User: Which surface does this minibinder cover on its target, the peptide ABC transporter ATP-binding protein from Lachnospiraceae?

Target sequence: MKDDLCILSGQEINKVYRSGNEEINIYNNFKFNLNKSEKVAILGPSGCGKSTLLNILSGIDKPDSGKVIYKGKNIFELTDNEMSDIRINNFGFIFQDFHLIPTLSVIDNILIPLVGAGKEYQIDDVINLCERLGLENRLYHLPHQLSGGEKQRVSIARALVNHPDVIFSDEATGNLDYKNSIQVMDMLVSCCSEYEATLVFVTHDNSLIHYADRIVNINAEADNV

Starting binder sequence: DKRRRALLKFVRYIKRKLKEQAKESGDDDGDELFERTAEALRKALLYFPKSDQEMAIDVFLED

This is the structural model for those sequences.
């Protein structure tokens, strides 16, 4: 049941980084398939290339060779504008360090993918998303008024506001204590299920792998150099 | 195009809010706020075409 369920497919991805006179093979003919509504954990130690893989799969970064197929298109053959349309409309991003704009309120931060792209939206839908994430009493607060867990819930709302097909989450709980990490992951997974979004999350924390339907380990590839 | 104009309006809005908050904070605190805002903006811009990212950062950095 590959073709009808597969939403994103990395095919024969090669990526090498140079450090001085050394080349480090990050990926060597790497394959990655992602099915609709699947939750996939990418597990590996710090510095093994987990963020690089997310950037390649989302079209932020190019591999040295290989393809990423999304909706029948190799995203590396698209123009910059075409790839941006996919990211704006179909992808969501969650970062370890939140990256909320500190001068903007919670609601304004969540609206970035819509307003910055000039997209029409219904404010009631955005408010409902905020309520789903327990932010209804925080809409007009600034980021410095929020706990780390609240900041990450704002980031989840921002990633979901465009109703993406795929959310790329890069160490989303890495700056949170254990209690907040569990709460954030519970909400992220629950919201992805409700919105039928596919989730790819990168982590080095083995305690989080039970949130995934499938685990991809990537540390063996880094040993080639 | 229409998306690029919307992005520029958004960046100018951020700049206005930054200037308002920097006036309240004084010079030293304003520099830190500027740097943190720039960092967050660069991440938010990853959705957009690279040429628009460069343009948005240039507009943000102008006096």
């Amino acid at each position: 049941m590959k073709d009808d369920l597969c939403i994103l497919s990395g095919q024969e991805i090669n990526k090498v980084y140079r450090s001085g006179n050394e080349e480090i093979n990050i990926y060597n003919n790497f394959k990655f398939n992602l099915n609709k509504s699947e939750k996939v954990a990418i597990l590996g130690p710090s510095g093994c290339g987990k963020s690089t893989l997310l950037n390649i799969l989302s079209g932020i970064d190019k591999p040295d060779s290989g393809k990423v197929i999304y909706k029948g298109k190799n995203i590396f053959e698209l123009t910059d504008n075409e790839m941006s349309d996919i990211r704006i409309n179909n992808f969501g991003f969650i970062f370890q360090d939140f990256h909320l704009i500190p001068t903007l309120s919670v609601i304004d931060n969540i609206l970035i993918p819509l307003v910055g792209a000039g997209k029409e939206y219904q404010i009631d839908d955005v408010i409902n998303l905020c309520e789903r994430l327990g932010l209804e009493n925080r809409l007009y607060h600034l980021p410095h008024q929020l706990s780390g867990g609240e900041k990450q819930r704002v980031s989840i709302a921002r990633a979901l506001v465009n109703h993406p097909d795929v959310i790329f989450s890069d160490e989303a709980t890495g700056n949170l204590d254990y209690k907040n990490s569990i709460q954030v992951m519970d909400m992220l997974v629950s919201c992805c299920s409700e919105y039928e979004a596919t989730l790819v999350f990168v982590t080095h924390d083995n305690s989080l792998i039970h949130y995934a339907d499938r685990i991809v380990n990537i540390n063996a590839e880094a040993d080639n150099v | 195009d229409k998306r690029r104009r919307a992005l520029l309006k958004f960046v100018r809005y951020i700049k206005r809010k930054l200037k308002e908050q920097a006036k309240e904070s004084g010079d030293d605190d304003g520099d830190e706020l500027f740097e943190r805002t720039a960092e967050a903006l660069r991440k938010a811009l990853l959705y957009f075409p690279k040429s628009d990212q460069e343009m948005a950062i240039d507009v943000f950095l102008e006096d």

Advisor: It covers a patch formed by the target's helix around Ser84 and Ile88, the strand holding Phe93 and Phe95, the loop from His99 to Leu104, and the helix running from Asp108 to Ala117. The binder has three helices and meets this patch mainly with the first two and the loop after the second. All structures and outcomes here are model predictions, and none is an experimental measurement.

User: What does Ala38→Leu do in the binder's second helix?

Advisor: The variant ranks about the same as the parent sequence. Neither alanine nor leucine makes steady contact with the target, so the extra hydrophobic bulk has no partner there. Ala38 stays.

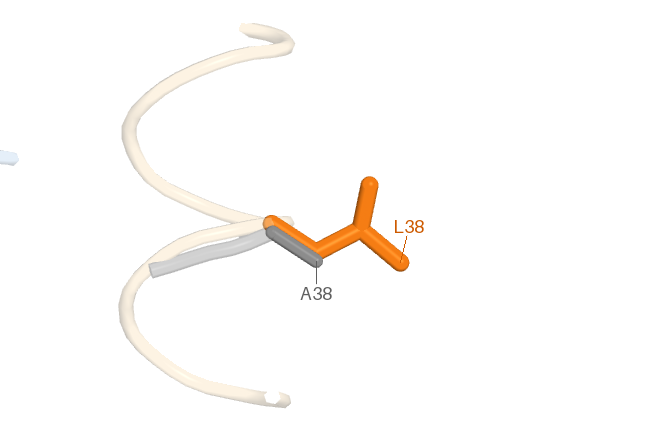
Ala38→Leu, with no target residue near enough to draw; close-ups show the old side chain in gray, the new one in orange and target residues in blue. These views use one predicted model apiece and draw its polar contacts as dashes; the text follows the consensus of the predictions, so the two can differ.

User: And next door, Thr37→Val?

Advisor: Computed binding is essentially unchanged, so Thr37 is kept. Threonine rests against the target's Pro102, and valine touches both Pro102 and Thr103. The two side chains have nearly the same shape, which suggests that the hydroxyl contributes little.

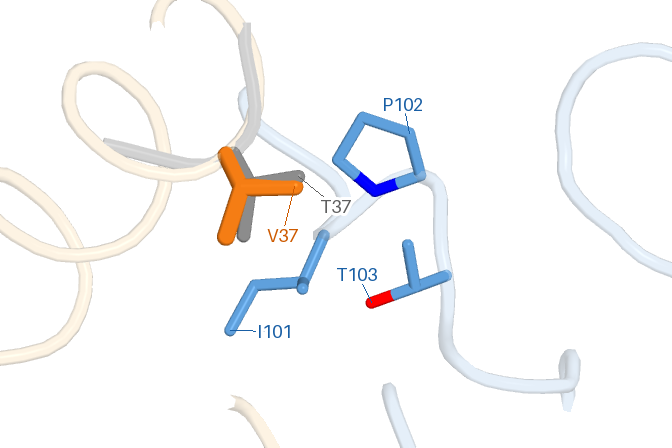
Thr37→Val beside the target's Ile101, Pro102 and Thr103.

User: How about Thr37→Leu?

Advisor: This variant ranks far worse. Leucine reaches the target's Ile101 as well as Pro102, but the binder's Leu18 loses its contact with Thr103. Since valine is tolerated, the likely problem is shape: a longer side chain may disturb how the helices sit against this loop.

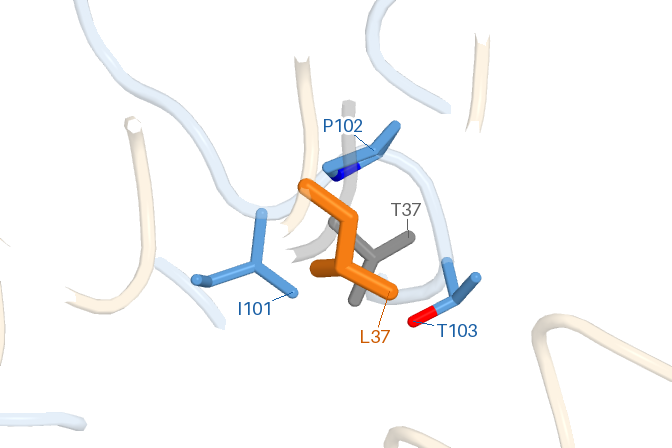
Thr37→Leu with target residues Ile101, Pro102 and Thr103.

User: What happens with Pro49→His, in the loop after the second helix?

Advisor: The ranking holds about level. Histidine keeps proline's contacts with the target's Asn81 and Ser84 and adds a hydrogen bond to Asp85. Nearby contacts shuffle: the binder's Phe48 gains Val115, for example, while its Tyr47 loses a backbone hydrogen bond to Ser84. Gains and losses may cancel, and Pro49 remains.

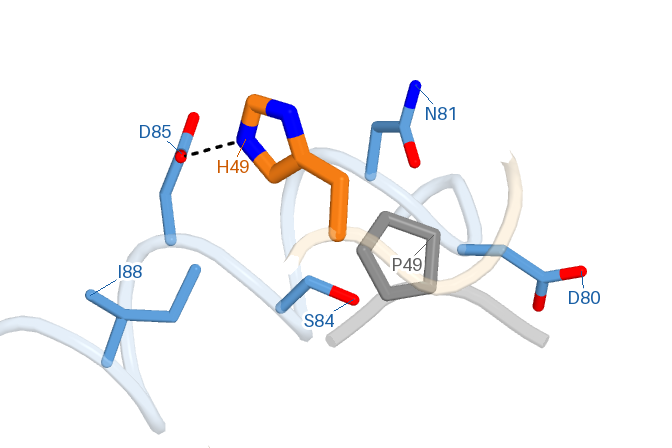
Pro49→His among the target's Asp80, Asn81, Ser84, Asp85 and Ile88.

User: Does Leu18→Ile in the first helix matter?

Advisor: It is computed to be neutral, and Leu18 stays. Both isomers lie against the target's Thr103, so this contact seems to accept either branching pattern. Elsewhere, the binder's Lys50 gains a hydrogen bond to the backbone of Ile60, and its Ile14 loses touch with Leu104.

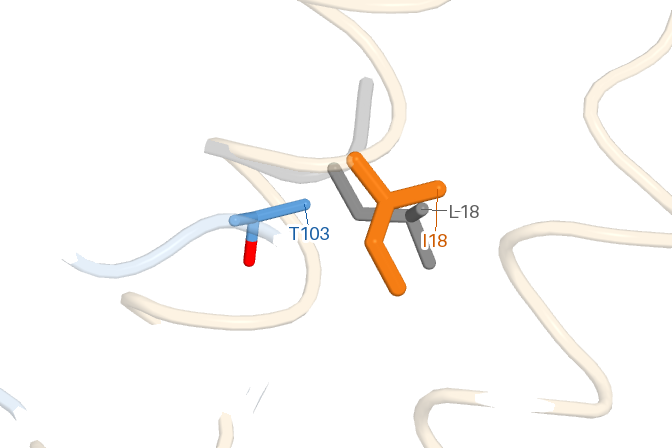
Leu18→Ile next to the target's Thr103.

User: What about the same swap in the second helix, Leu41→Ile?

Advisor: Computed binding goes down sharply. Either residue only grazes the target's Ile101, and the losses appear elsewhere: the binder's Arg3 leaves Ala117, its Leu33 leaves Thr103, and its Gln21 no longer hydrogen-bonds to the Thr103 backbone. Leu41 may help position the helices, a job that isoleucine, branching closer to the backbone, could do less well.

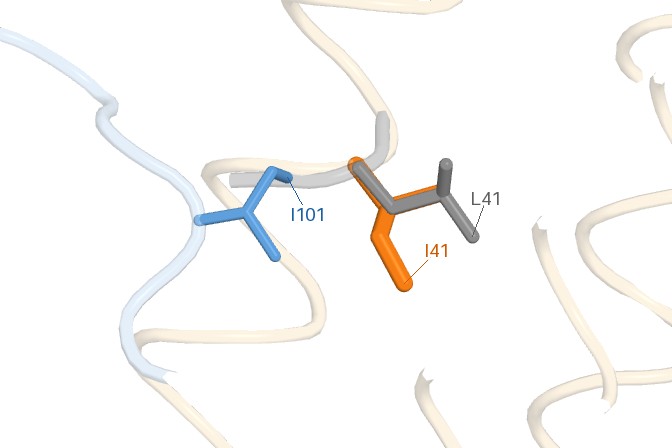
Leu41→Ile near the target's Ile101.

User: And Leu41→Phe?

Advisor: The change is computed to be unfavorable, though less so than isoleucine. The ring also just brushes the target's Ile101. The binder's Arg3 and Phe48 both lose contact with Ile88, and the backbone hydrogen bond to Ser84 passes from Tyr47 to Phe48. Both replacements are hydrophobic, so leucine's particular shape probably matters, and it is retained.

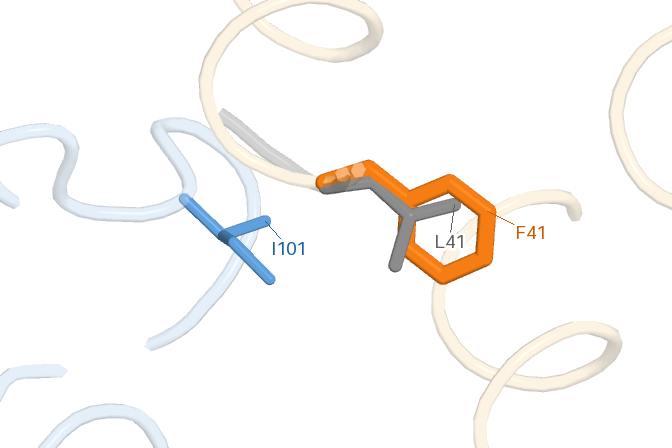
Leu41→Phe shown with Ile101 of the target.

User: How does Phe48→Ile fare in the binder's loop?

Advisor: It ranks far worse than the parent sequence. Phenylalanine lies against the target's Ile88, Gly116 and Ala117, and its backbone hydrogen-bonds to Arg87. Isoleucine loses that bond and only skims Ser84, Arg87 and Gly116, while the binder's Arg3 and Gln21 also lose interactions. Glycine and alanine leave an open surface that a broad ring can cover, and isoleucine seems too short to reach across it.

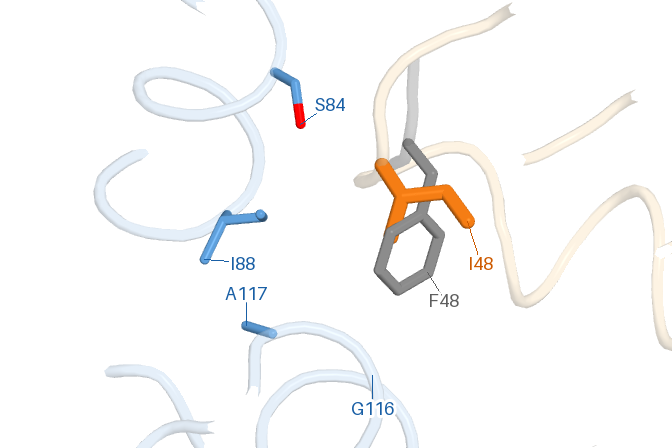
Phe48→Ile facing the target's Ser84, Ile88, Gly116 and Ala117.

User: What comes of Ala44→Gln in the second helix?

Advisor: Computed binding goes up, and this variant becomes the parent sequence. Alanine hardly reaches the target's Ile112. Glutamine settles against Ile112 and Arg158 and forms a hydrogen bond to the backbone of His99. It plausibly fills unused space while placing its amide by a polar partner. The backbone hydrogen bond to Ser84 also moves from the binder's Tyr47 to Phe48.

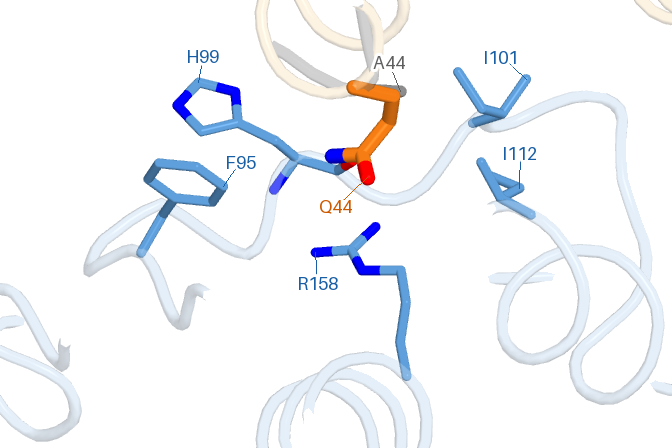
Ala44→Gln amid the target's Phe95, His99, Ile101, Ile112 and Arg158.

User: What about Ser25→Leu, in the loop after the first helix?

Advisor: The variant ranks better, so Leu25 joins Gln44 in the parent sequence. Neither serine nor leucine touches the target steadily, and the contacts do not explain the gain. An effect on the binder's own fold is possible, but that is a guess.

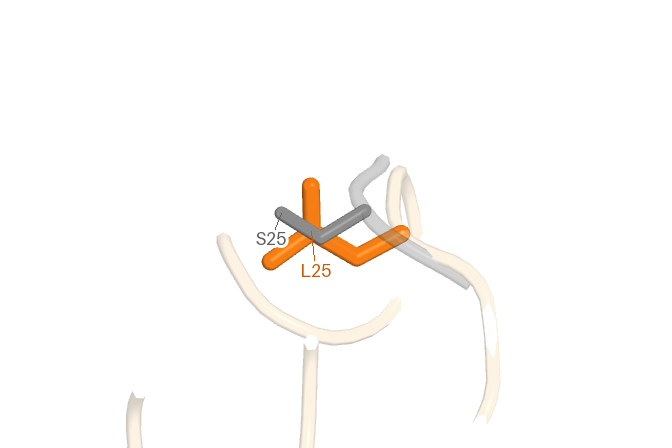
Ser25→Leu, with no target residue close enough to be shown.

User: How does Phe48→Tyr compare with this parent sequence?

Advisor: The two rank about equally, and Phe48 is kept. Tyrosine preserves the backbone hydrogen bond to the target's Ser84 and the contacts with Ile88 and Gly116. It gives up Ala117 but hydrogen-bonds to the Gly116 backbone, and the binder's Tyr47 regains its bond to Ser84. Set beside the isoleucine result, this suggests that the aromatic ring is what counts.

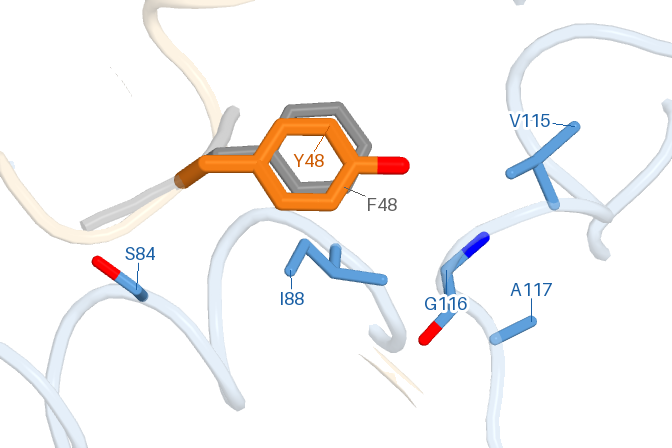
Phe48→Tyr with the target's Ser84, Ile88, Val115, Gly116 and Ala117.

User: What does Lys43→Val do in the second helix?

Advisor: Computed binding stays about where it is. Valine touches the target's Phe95 and His99 just as lysine does, although the binder's Glu39 slips away from His99. Lysine probably contributes through its hydrocarbon chain more than its charge. The change is not carried forward.

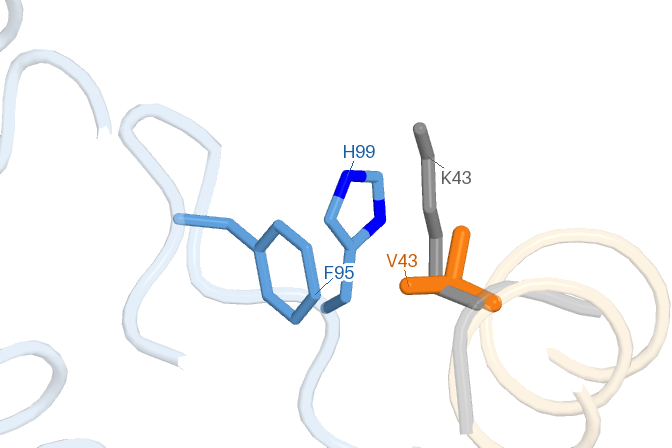
Lys43→Val against the target's Phe95 and His99.

User: And Ile57→Leu, in the third helix?

Advisor: This one is computed to be neither favorable nor unfavorable. Neither residue has a steady partner on the target, and the swap preserves size and hydrophobicity. Ile57 stays.

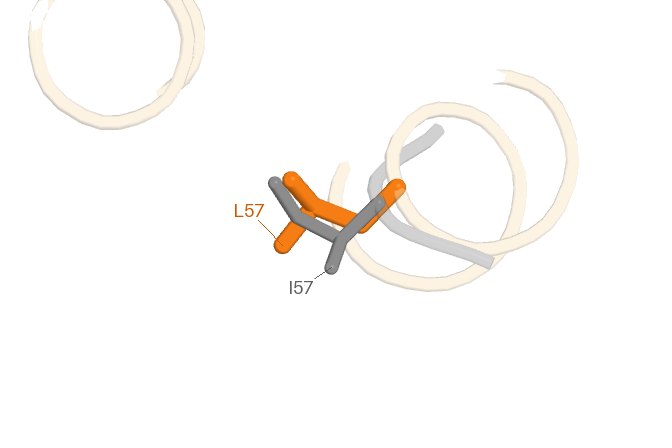
Ile57→Leu, with no target residue within drawing range.

User: What is the effect of Ala40→Trp in the second helix?

Advisor: It is computed to be strongly unfavorable. Alanine sits against the target's His99 and Ile101, and tryptophan adds Pro102. Other contacts appear too, including a salt bridge from the binder's Lys43 to the target's Asp97. However, the binder's Thr37 loses Pro102, its Glu39 loses His99, and its Leu7 loses a backbone hydrogen bond that the parent sequence makes with Gly116. The large ring likely crowds a close approach and displaces its neighbors, so Ala40 is retained.

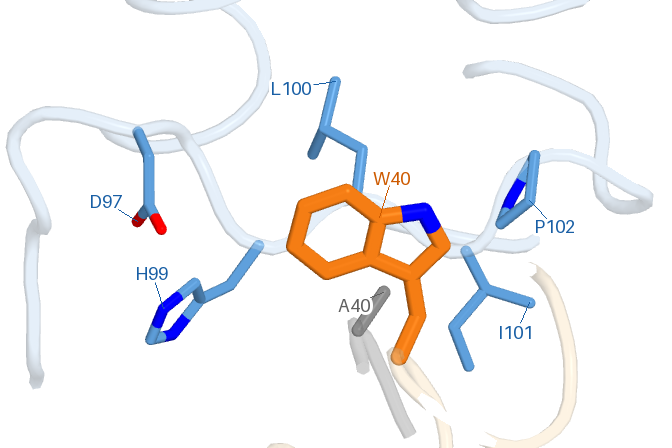
Ala40→Trp alongside the target's Asp97, His99, Leu100, Ile101 and Pro102.

User: How about Phe10→Glu in the first helix?

Advisor: The variant ranks roughly level with the parent sequence. Phenylalanine lies against the target's Leu104, Ile112, Val115 and Gly116, whereas glutamate only lightly touches these and Asp108. Trading a ring for a charge on a hydrophobic patch would normally be costly, and the contacts do not explain why it is tolerated. Phe10 remains.

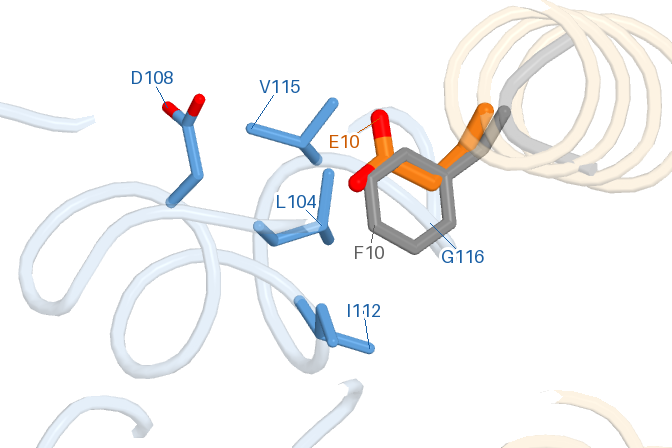
Phe10→Glu near the target's Leu104, Asp108, Ile112, Val115 and Gly116.

User: And Phe48→Asp?

Advisor: Computed binding goes down steeply, and the change is dropped. Aspartate loses the contacts with the target's Ile88, Gly116 and Ala117 and the backbone hydrogen bond to Ser84, keeping only faint contact with Ser84 and Arg87. The binder's Leu7 loses its bond to Gly116, and Phe10 comes away from Leu104 and Gly116. A short, charged side chain seems unable to cover this nonpolar surface, which fits the pattern of only aromatic residues holding up here.

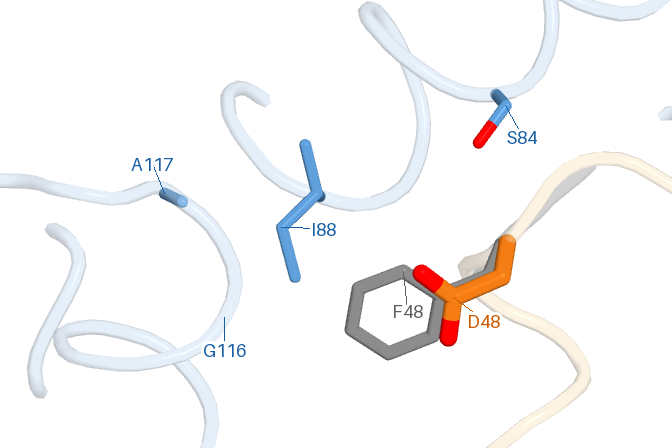
Phe48→Asp opposite the target's Ser84, Ile88, Gly116 and Ala117.

User: Which design is best overall?

Advisor: The one carrying Ser25→Leu/Ala44→Gln. It ranks far better than the starting binder, and its interface is predicted with confidence.

Final binder sequence: DKRRRALLKFVRYIKRKLKEQAKELGDDDGDELFERTAEALRKQLLYFPKSDQEMAIDVFLED

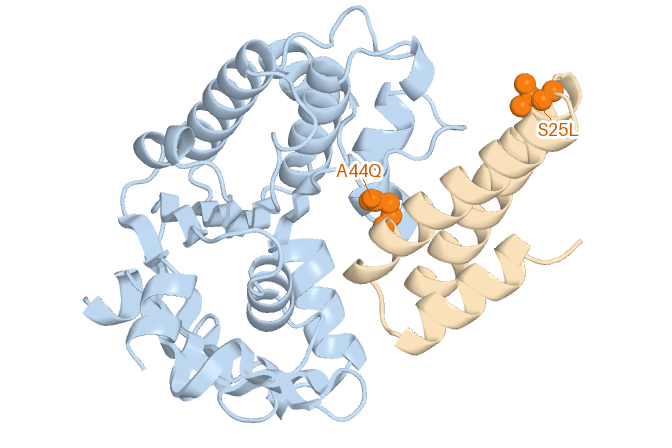
The whole final complex, with the target in pale blue, the binder in pale orange and the side chains that differ from the start as orange spheres.

User: So what does this target want from a binder?

Advisor: The predictions favor an aromatic ring, phenylalanine or tyrosine, at binder position 48, covering the target's Ile88 and Gly116. At position 44 they favor glutamine over alanine, reaching Ile112, Arg158 and the His99 backbone. Along the target's His99 to Thr103 loop, they favor compact residues: alanine at binder position 40 and threonine or valine at 37. Leucine is preferred at 41 and 25, though it makes little or no contact with the target.

The modelled interface also includes the binder's Arg3 salt bridge to Asp85, Tyr13 bonding to Asp108, Gln21 bonding to Thr103, and Tyr47 lying against Arg87, Ile88 and Phe93, but no variant tests these positions. Binder positions 10, 18, 38, 43, 49 and 57 each accept the one replacement tried. The predictions argue against losing the ring at 48, crowding the target's loop with leucine at 37 or tryptophan at 40, and reshaping Leu41, even into its isomer.